The target was a DUF4237 domain-containing protein from Bacillota.

Target sequence: MSGGIRFNSPSKTAKSWQGKDDYPGIDDYVDVNMHKGDILYRGEPNGTEYFTTLDAIEDSGRNATTLFEGLQVKPHPIYGFRGQVSGYKFTKTVTVGYGQALANPQFGTGGLEQFYVPNVQKLIDKGILVLVETINLTK

Starting minibinder sequence: QLPLSQAFTRARKLLQKKGKMRTFIKMLQILQKDPNADIDDILKTLGVTDPKVAKMLRKYYAVFQASQ

The two are predicted to dock like this:
Amino acid sequence: MSGGIRFNSPSKTAKSWQGKDDYPGIDDYVDVNMHKGDILYRGEPNGTEYFTTLDAIEDSGRNATTLFEGLQVKPHPIYGFRGQVSGYKFTKTVTVGYGQALANPQFGTGGLEQFYVPNVQKLIDKGILVLVETINLTK
Amino acid sequence: QLPLSQAFTRARKLLQKKGKMRTFIKMLQILQKDPNADIDDILKTLGVTDPKVAKMLRKYYAVFQASQ
């Protein structure tokens, strides 16, 4: 250890948000590297640190309910599921947490892949994540 | 010659189609804790029975080992 502050890895951080509150089930996560040119997608507005892939969006038929229930995302109590996803391109290597949404079936059948990208706003502010497209979802 | 990032993408896509993404994630967790874990032991521990899944996991493993 280079004598600095110890940080949890992204996979440990993603796991630490589970097992409590709205997400009592704990999914398996592993750290992986995203590379320059890779694109991940998150729901909008008010996107979180949780992203998915274009493959998952296409497998959902670009349908909001199918996508977010496949990701086991808690719907907003008034507005339901988000109606858009935004694609963000990585401009350099970033370690993220990789998992499959399985452990919280109260929010949907799950089975879709998810990526926990820590400190997203800082990555956007530094130009490490760049918005490249928005996809409208159907209901 | 295949970069590890490309091998990851290929494995992820195939294993998602086969409904075996959890198996892939568990293999990655094993390798994160013990990069020298034996592939035959990994496949046995994870109960891999589909030959196409085993073949893809062995391909990923080979690229992973070369990247160490």

Every effect on binding described here, like every structure, was predicted by computation rather than measured.

The first round made the swap I25R in the binder's second helix and was predicted to weaken binding greatly. Ile25 had rested against the target's Asp28 and the strand formed by Tyr98, Gly99 and Gln100. With arginine, the binder could not be placed reliably on the target. A long, charged side chain probably could not fit where a compact hydrocarbon had lain so close to the strand.

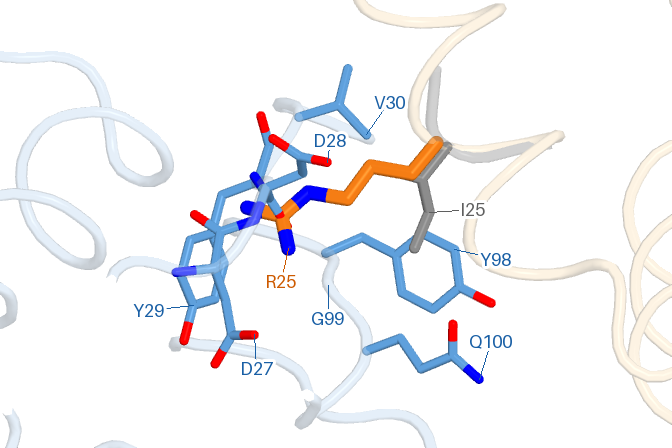
I25R overlaid on the earlier pose, with the old side chain in gray, the new one in orange and target residues, including Asp28, Tyr98, Gly99 and Gln100, in blue. In every panel, a dashed line is a polar contact in that particular model; the description keeps to bonds found in a majority of the models.

In round two, predicted affinity fell with L28V, also in the second helix. Valine still touched the target's Val30, as leucine had, but the binder lost the salt bridge from Arg12 to target Asp55, the hydrogen bond from Gln16 to target Asp59 and the packing of Met21 against target Glu113. The shorter side chain may have let the binder settle differently, at a cost to distant contacts.

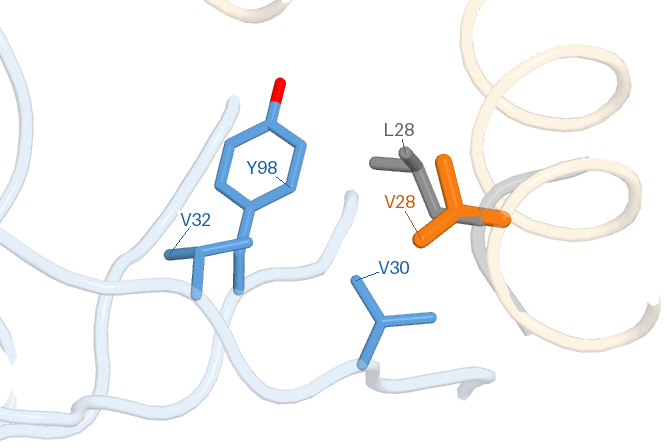
L28V beside target Val30, Val32 and Tyr98.

Round three, F8Y in the first helix, was predicted to impair binding severely. Phe8 had lain against the target's Val32 and Tyr98, and the variant yielded no dependable model of the complex. Tyrosine adds only a hydroxyl, which suggests that this nonpolar patch lacked either room or a hydrogen-bonding partner for it. The starting sequence remained the working design.

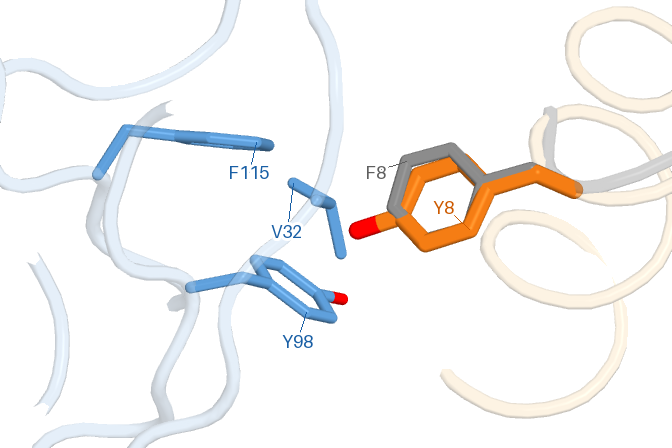
F8Y superimposed on the earlier pose, with target Val32, Tyr98 and Phe115.

L2N, in the loop at the binder's amino terminus, was predicted to improve binding in round four. Leucine had made no lasting contact with the target, whereas asparagine lay against target His35. The new contact and a polar side chain in a probably exposed spot may both have helped, although the binder's Arg12 lost its salt bridge to target Asp55. The swap entered the working design.

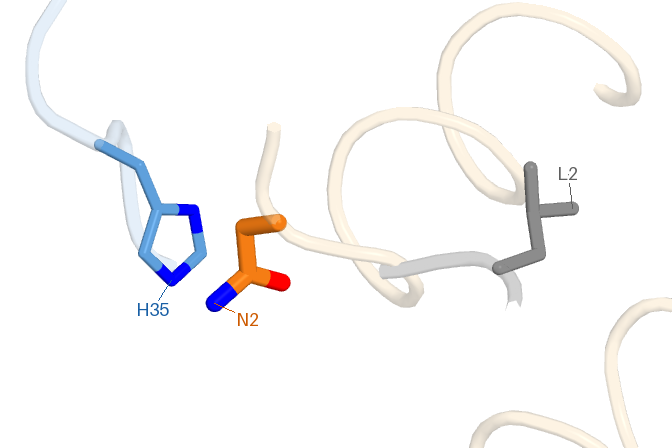
L2N near target His35, with the old binder overlaid on the new pose.

Round five brought R22S to the second helix and left predicted affinity about the same. The salt bridge to target Asp28 disappeared, while the backbone hydrogen bond to target Gln100 survived. The charge pair apparently added little, as is common where water competes for both partners. The working design kept Arg22.

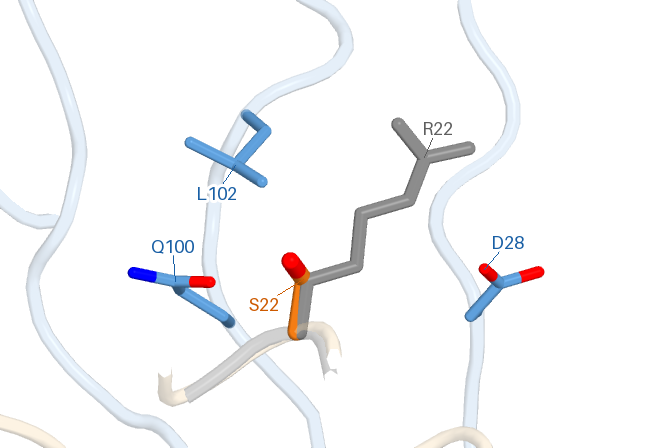
R22S with target Asp28, Gln100 and Leu102.

With R12Y in the first helix, the variant of round six was predicted to bind far worse. Arg12 had pressed against target Tyr98 and Glu113 and formed a salt bridge with the latter. Tyrosine only grazed these residues and target Thr53, and the binder's Arg22 lost its backbone hydrogen bond to target Gln100. A rigid, neutral ring seemed a poor substitute for a flexible chain ending in a positive charge, and it was not retained.

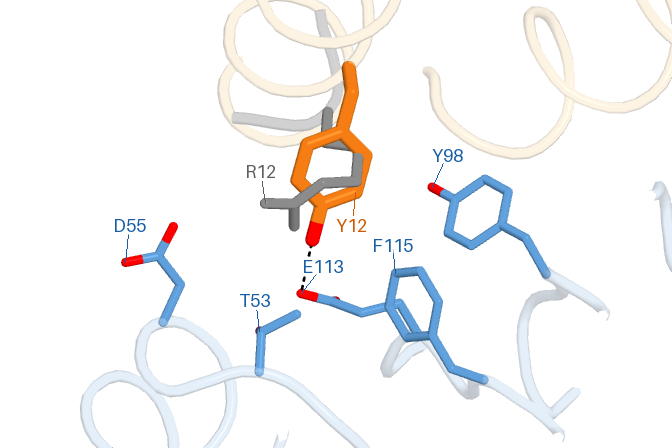
R12Y among target Thr53, Asp55, Tyr98, Glu113 and Phe115.

In round seven, L14V in the first helix made no appreciable difference to predicted binding. Neither leucine nor valine engaged the target consistently, so the smaller side chain had no direct contact to lose. Leu14 stayed.

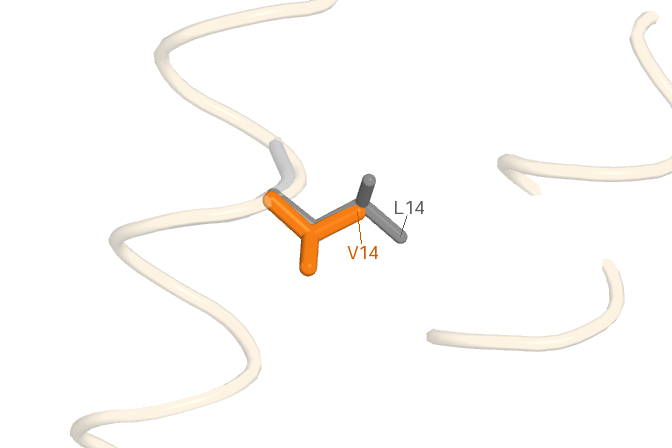
L14V, with no target residue near enough to be drawn.

Predicted affinity rose in round eight with M21T, early in the second helix. Methionine had touched target Tyr98 and Gln100, and threonine kept only the contact with Gln100. Elsewhere, however, the binder's Arg12 regained its salt bridge to target Asp55 and reached target Phe115, while the binder's Phe24 met target Tyr98. Removing bulk probably allowed the surrounding side chains to seat more closely. Thr21 joined Asn2 in the working design.

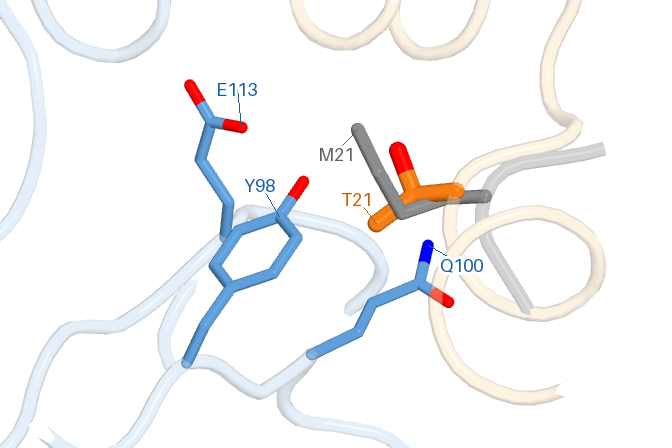
M21T beside target Tyr98, Gln100 and Glu113.

Round nine tried R12N in the first helix, a swap predicted to weaken binding sharply. Arg12 by then paired with both Asp55 and Glu113 of the target and lay against its Tyr98 and Phe115. No trustworthy bound arrangement emerged for the variant. Asparagine is polar, but it was presumably too short to span this site and had no charge to offer the carboxylates.

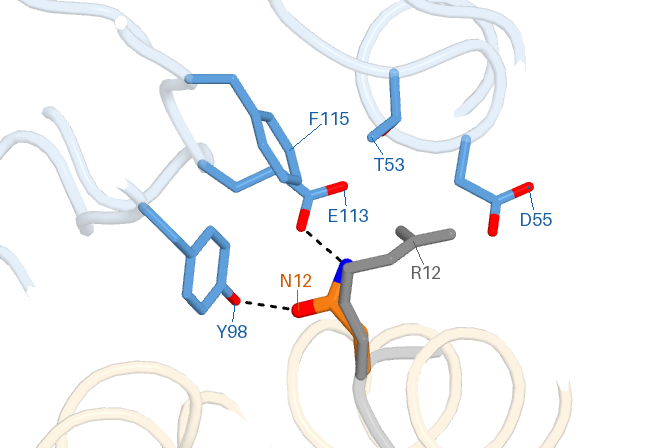
R12N with target Thr53, Asp55, Tyr98, Glu113 and Phe115.

Q32Y, farther along the second helix, was predicted to impair binding in round ten. Gln32 had only brushed target Val30 and Asp31 in the working design, and tyrosine kept a faint contact with Asp31 alone. So small a change in contacts did not explain the result. The swap was set aside.

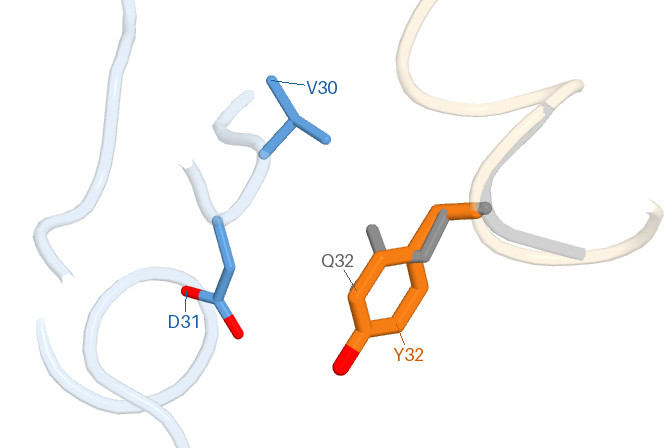
Q32Y near target Val30 and Asp31.

In round eleven, predicted affinity fell steeply with R12F in the first helix. The complex could no longer be modelled with confidence. Phenylalanine might in principle have suited the target's Tyr98 and Phe115, but it could not replace the salt bridges to target Asp55 and Glu113. Taken with the tyrosine and asparagine variants, this suggested that the site called for reach and positive charge together. Arg12 was kept.

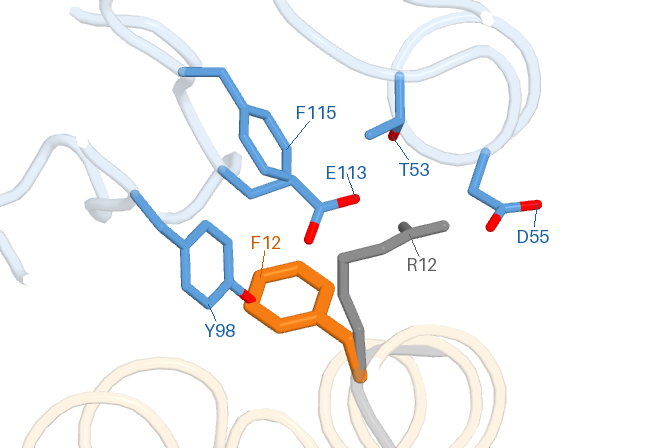
R12F overlaid on the earlier pose, among target Thr53, Asp55, Tyr98, Glu113 and Phe115.

Round twelve, I25V in the second helix, was predicted to strengthen binding greatly. Valine, one carbon smaller, preserved the contacts with target Asp28, Val30, Tyr98 and Gly99, gave up Gln100 and added Tyr29. In the binder's first helix, Arg12 gained a contact with target Thr53 and Gln16 settled against target Ala56 and Leu112, although the binder's Asn2 parted from target His35. A closer fit at position 25 probably let both helices sit more snugly. Val25 was carried forward with Asn2 and Thr21.

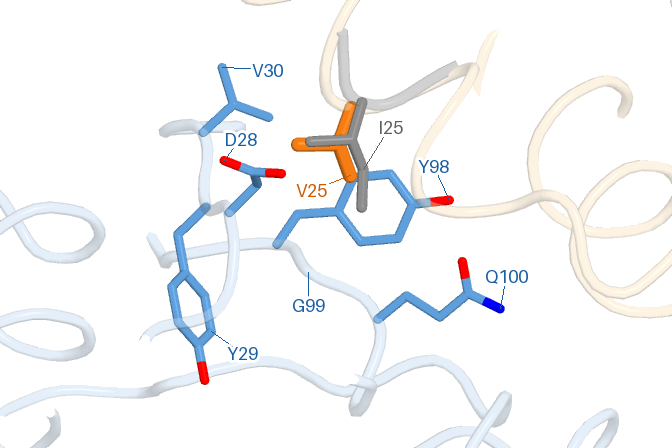
I25V among target Asp28, Tyr29, Val30, Tyr98, Gly99 and Gln100.

The variant of round thirteen, with Q16R in the first helix, was predicted to bind much worse. Gln16 had nestled among target Asp55, Ala56, Leu112 and Glu113, forming hydrogen bonds to Asp59 and the backbone of Glu113. Arginine made salt bridges to Asp55 and Asp59 but packed only against Asp55. The binder's Arg12, Gly19 and Thr21 also lost contacts with target Phe115, Gln100 and Tyr98, respectively. The new charge pairs, even with peripheral gains at target His35 and Val30, apparently could not repay the loss of glutamine's close fit, and Gln16 remained.

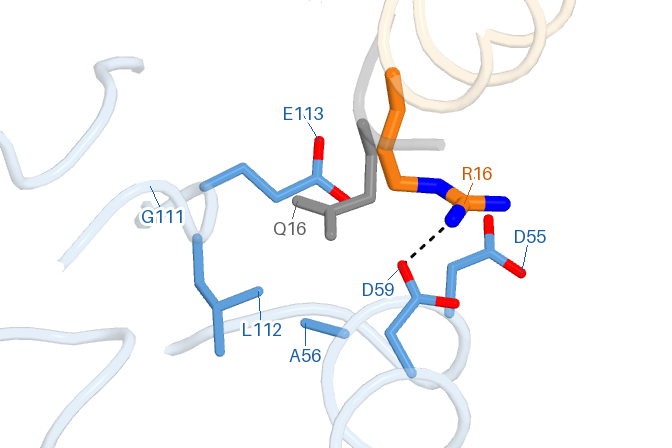
Q16R with target Asp55, Ala56, Asp59, Leu112 and Glu113.

Predicted binding was essentially unchanged by Q32I in round fourteen. In the working design, this second-helix glutamine now formed a hydrogen bond to the backbone of target Asp31. Isoleucine gave that up and merely skimmed target Val30 and Asp31, while the binder's Lys26 gained packing against target Asp28. These changes were either minor or offsetting, and the swap was not adopted.

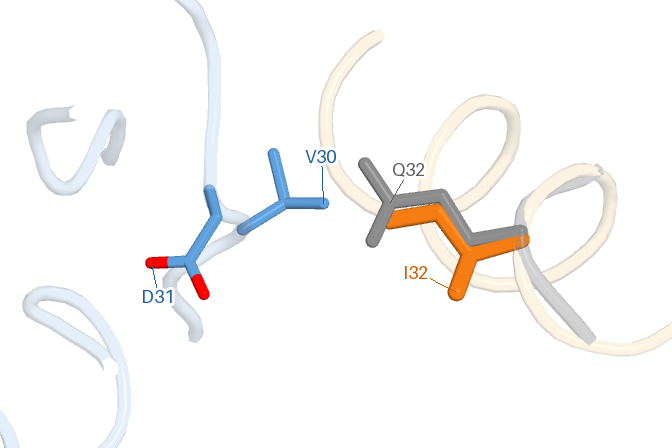
Q32I beside target Val30 and Asp31.

Round fifteen tested Q32L at the same position, and predicted affinity held about level. Leucine exchanged the hydrogen bond to the backbone of target Asp31 for nonpolar contact with target Val30. That bond therefore appeared dispensable: the position accepted either aliphatic side chain, although the larger tyrosine had been unfavorable in an earlier working design. Gln32 was retained.

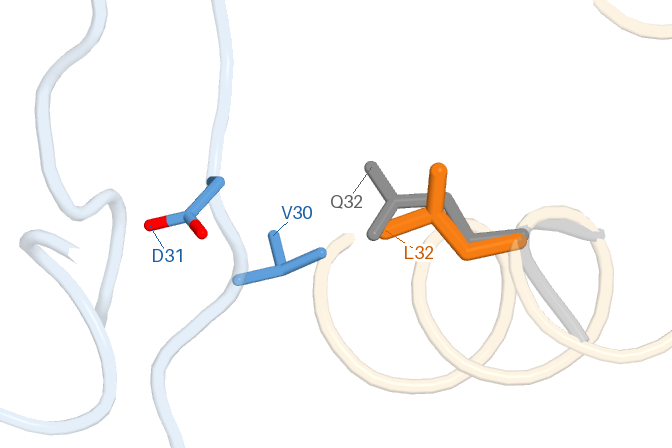
Q32L beside target Val30 and Asp31.

G19T, in the loop joining the binder's first and second helices, was predicted to impair binding heavily in round sixteen. Gly19 had made a backbone hydrogen bond to target Gln100, and with threonine the binder's placement became uncertain. Glycine can adopt backbone angles that are costly for a beta-branched residue, so threonine may have distorted the turn or simply crowded the target. The working design kept its glycine.

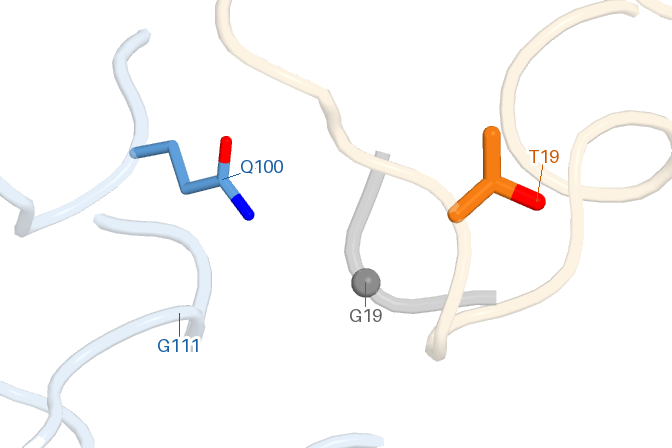
G19T near target Gln100 and Gly111.

Round seventeen introduced T21Y in the second helix, and predicted affinity fell a long way. Thr21 had by then been in contact with target Tyr98, Gln100 and Glu113, with a backbone hydrogen bond to Gln100. Tyrosine reached target Leu112 but lost that bond and the contact with Tyr98. The binder's Arg12 also lost its packing against target Thr53 and its salt bridge to Asp55, and the binder's Gln16 left target Ala56. As with methionine, a large side chain here seemed to hold the first helix away from its partners. Thr21 stayed.

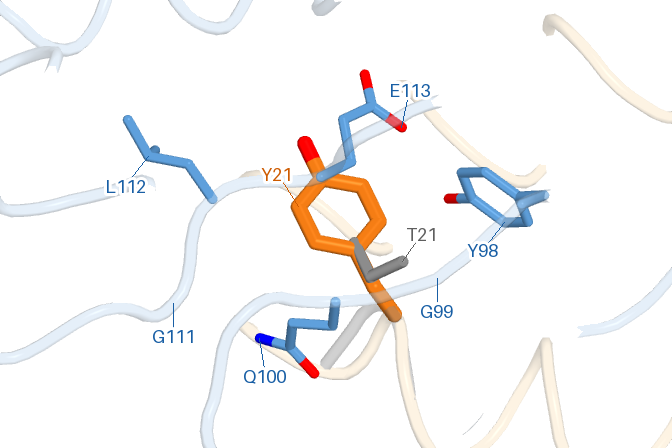
T21Y among target Tyr98, Gln100, Leu112 and Glu113.

In round eighteen, V25L in the second helix was predicted to weaken binding greatly. Leucine touched the same target residues as valine, but the binder's Gln16 lost its packing against target Ala56 and Leu112 and its hydrogen bond to the backbone of target Glu113. The binder's Asn2 and Gln32 picked up contacts with target His35 and Val30, respectively. Much of this reversed the changes seen with I25V, suggesting that an extra carbon at position 25, in either isoleucine or leucine, propped the binder out of its closest fit. The swap was dropped.

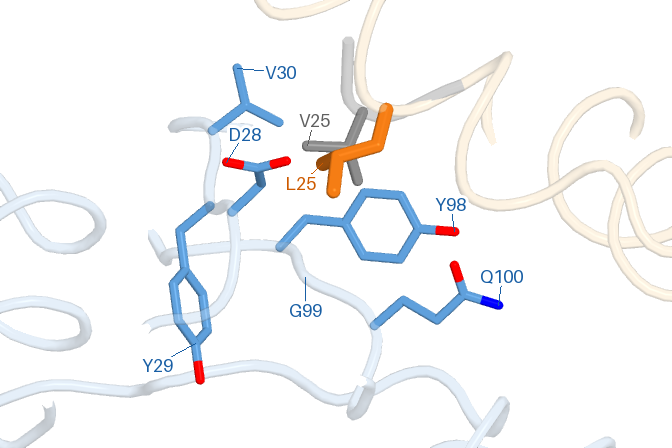
V25L among target Asp28, Tyr29, Val30, Tyr98, Gly99 and Gln100.

The best design of the series was the working design from round twelve. It carried L2N, M21T and I25V and was predicted to bind far better than the starting sequence, with a confidently modelled interface.

Final sequence: QNPLSQAFTRARKLLQKKGKTRTFVKMLQILQKDPNADIDDILKTLGVTDPKVAKMLRKYYAVFQASQ

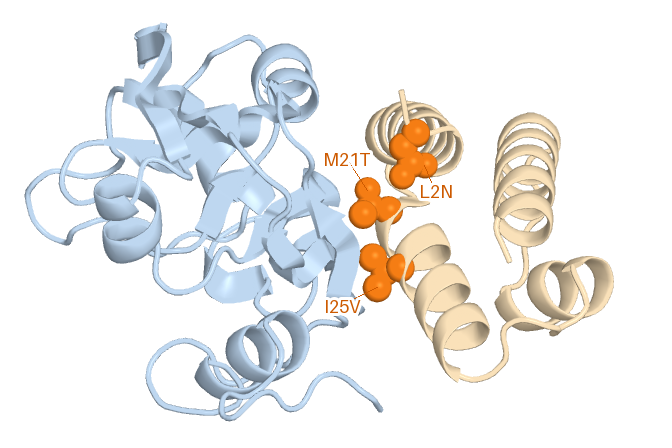
The whole final complex, with the target in pale blue, the binder in pale orange and the side chains changed by L2N, M21T and I25V as orange spheres.

The predictions favored a binder that laid two helices closely over the target's Tyr98 and its neighbors. On the first helix, they favored phenylalanine at position 8 against target Val32, Tyr98 and Phe115, arginine at 12 to pair with target Asp55 and Glu113, and glutamine at 16 to bond with target Asp59 and the backbone of Glu113. Glycine suited the turn at 19, beside target Gln100. On the second helix, small beta-branched side chains did best at 21 and 25, threonine and valine respectively, while position 28 fared better with leucine than with valine against target Val30. Asparagine was preferred to leucine at 2, although its contact with target His35 did not persist.

Binder positions 14, 22 and 32 were more forgiving, apart from tyrosine at 32. The changes to avoid, by these predictions, were a hydroxyl on the ring at 8, a neutral residue at 12, arginine at 16, threonine in the turn and added bulk at 21 or 25. Overall, predicted affinity was highest when the side chains facing target Tyr98, Gly99 and Gln100 from positions 21 and 25 were compact and the binder's Arg12 and Gln16 were fully seated against the target's acidic patch.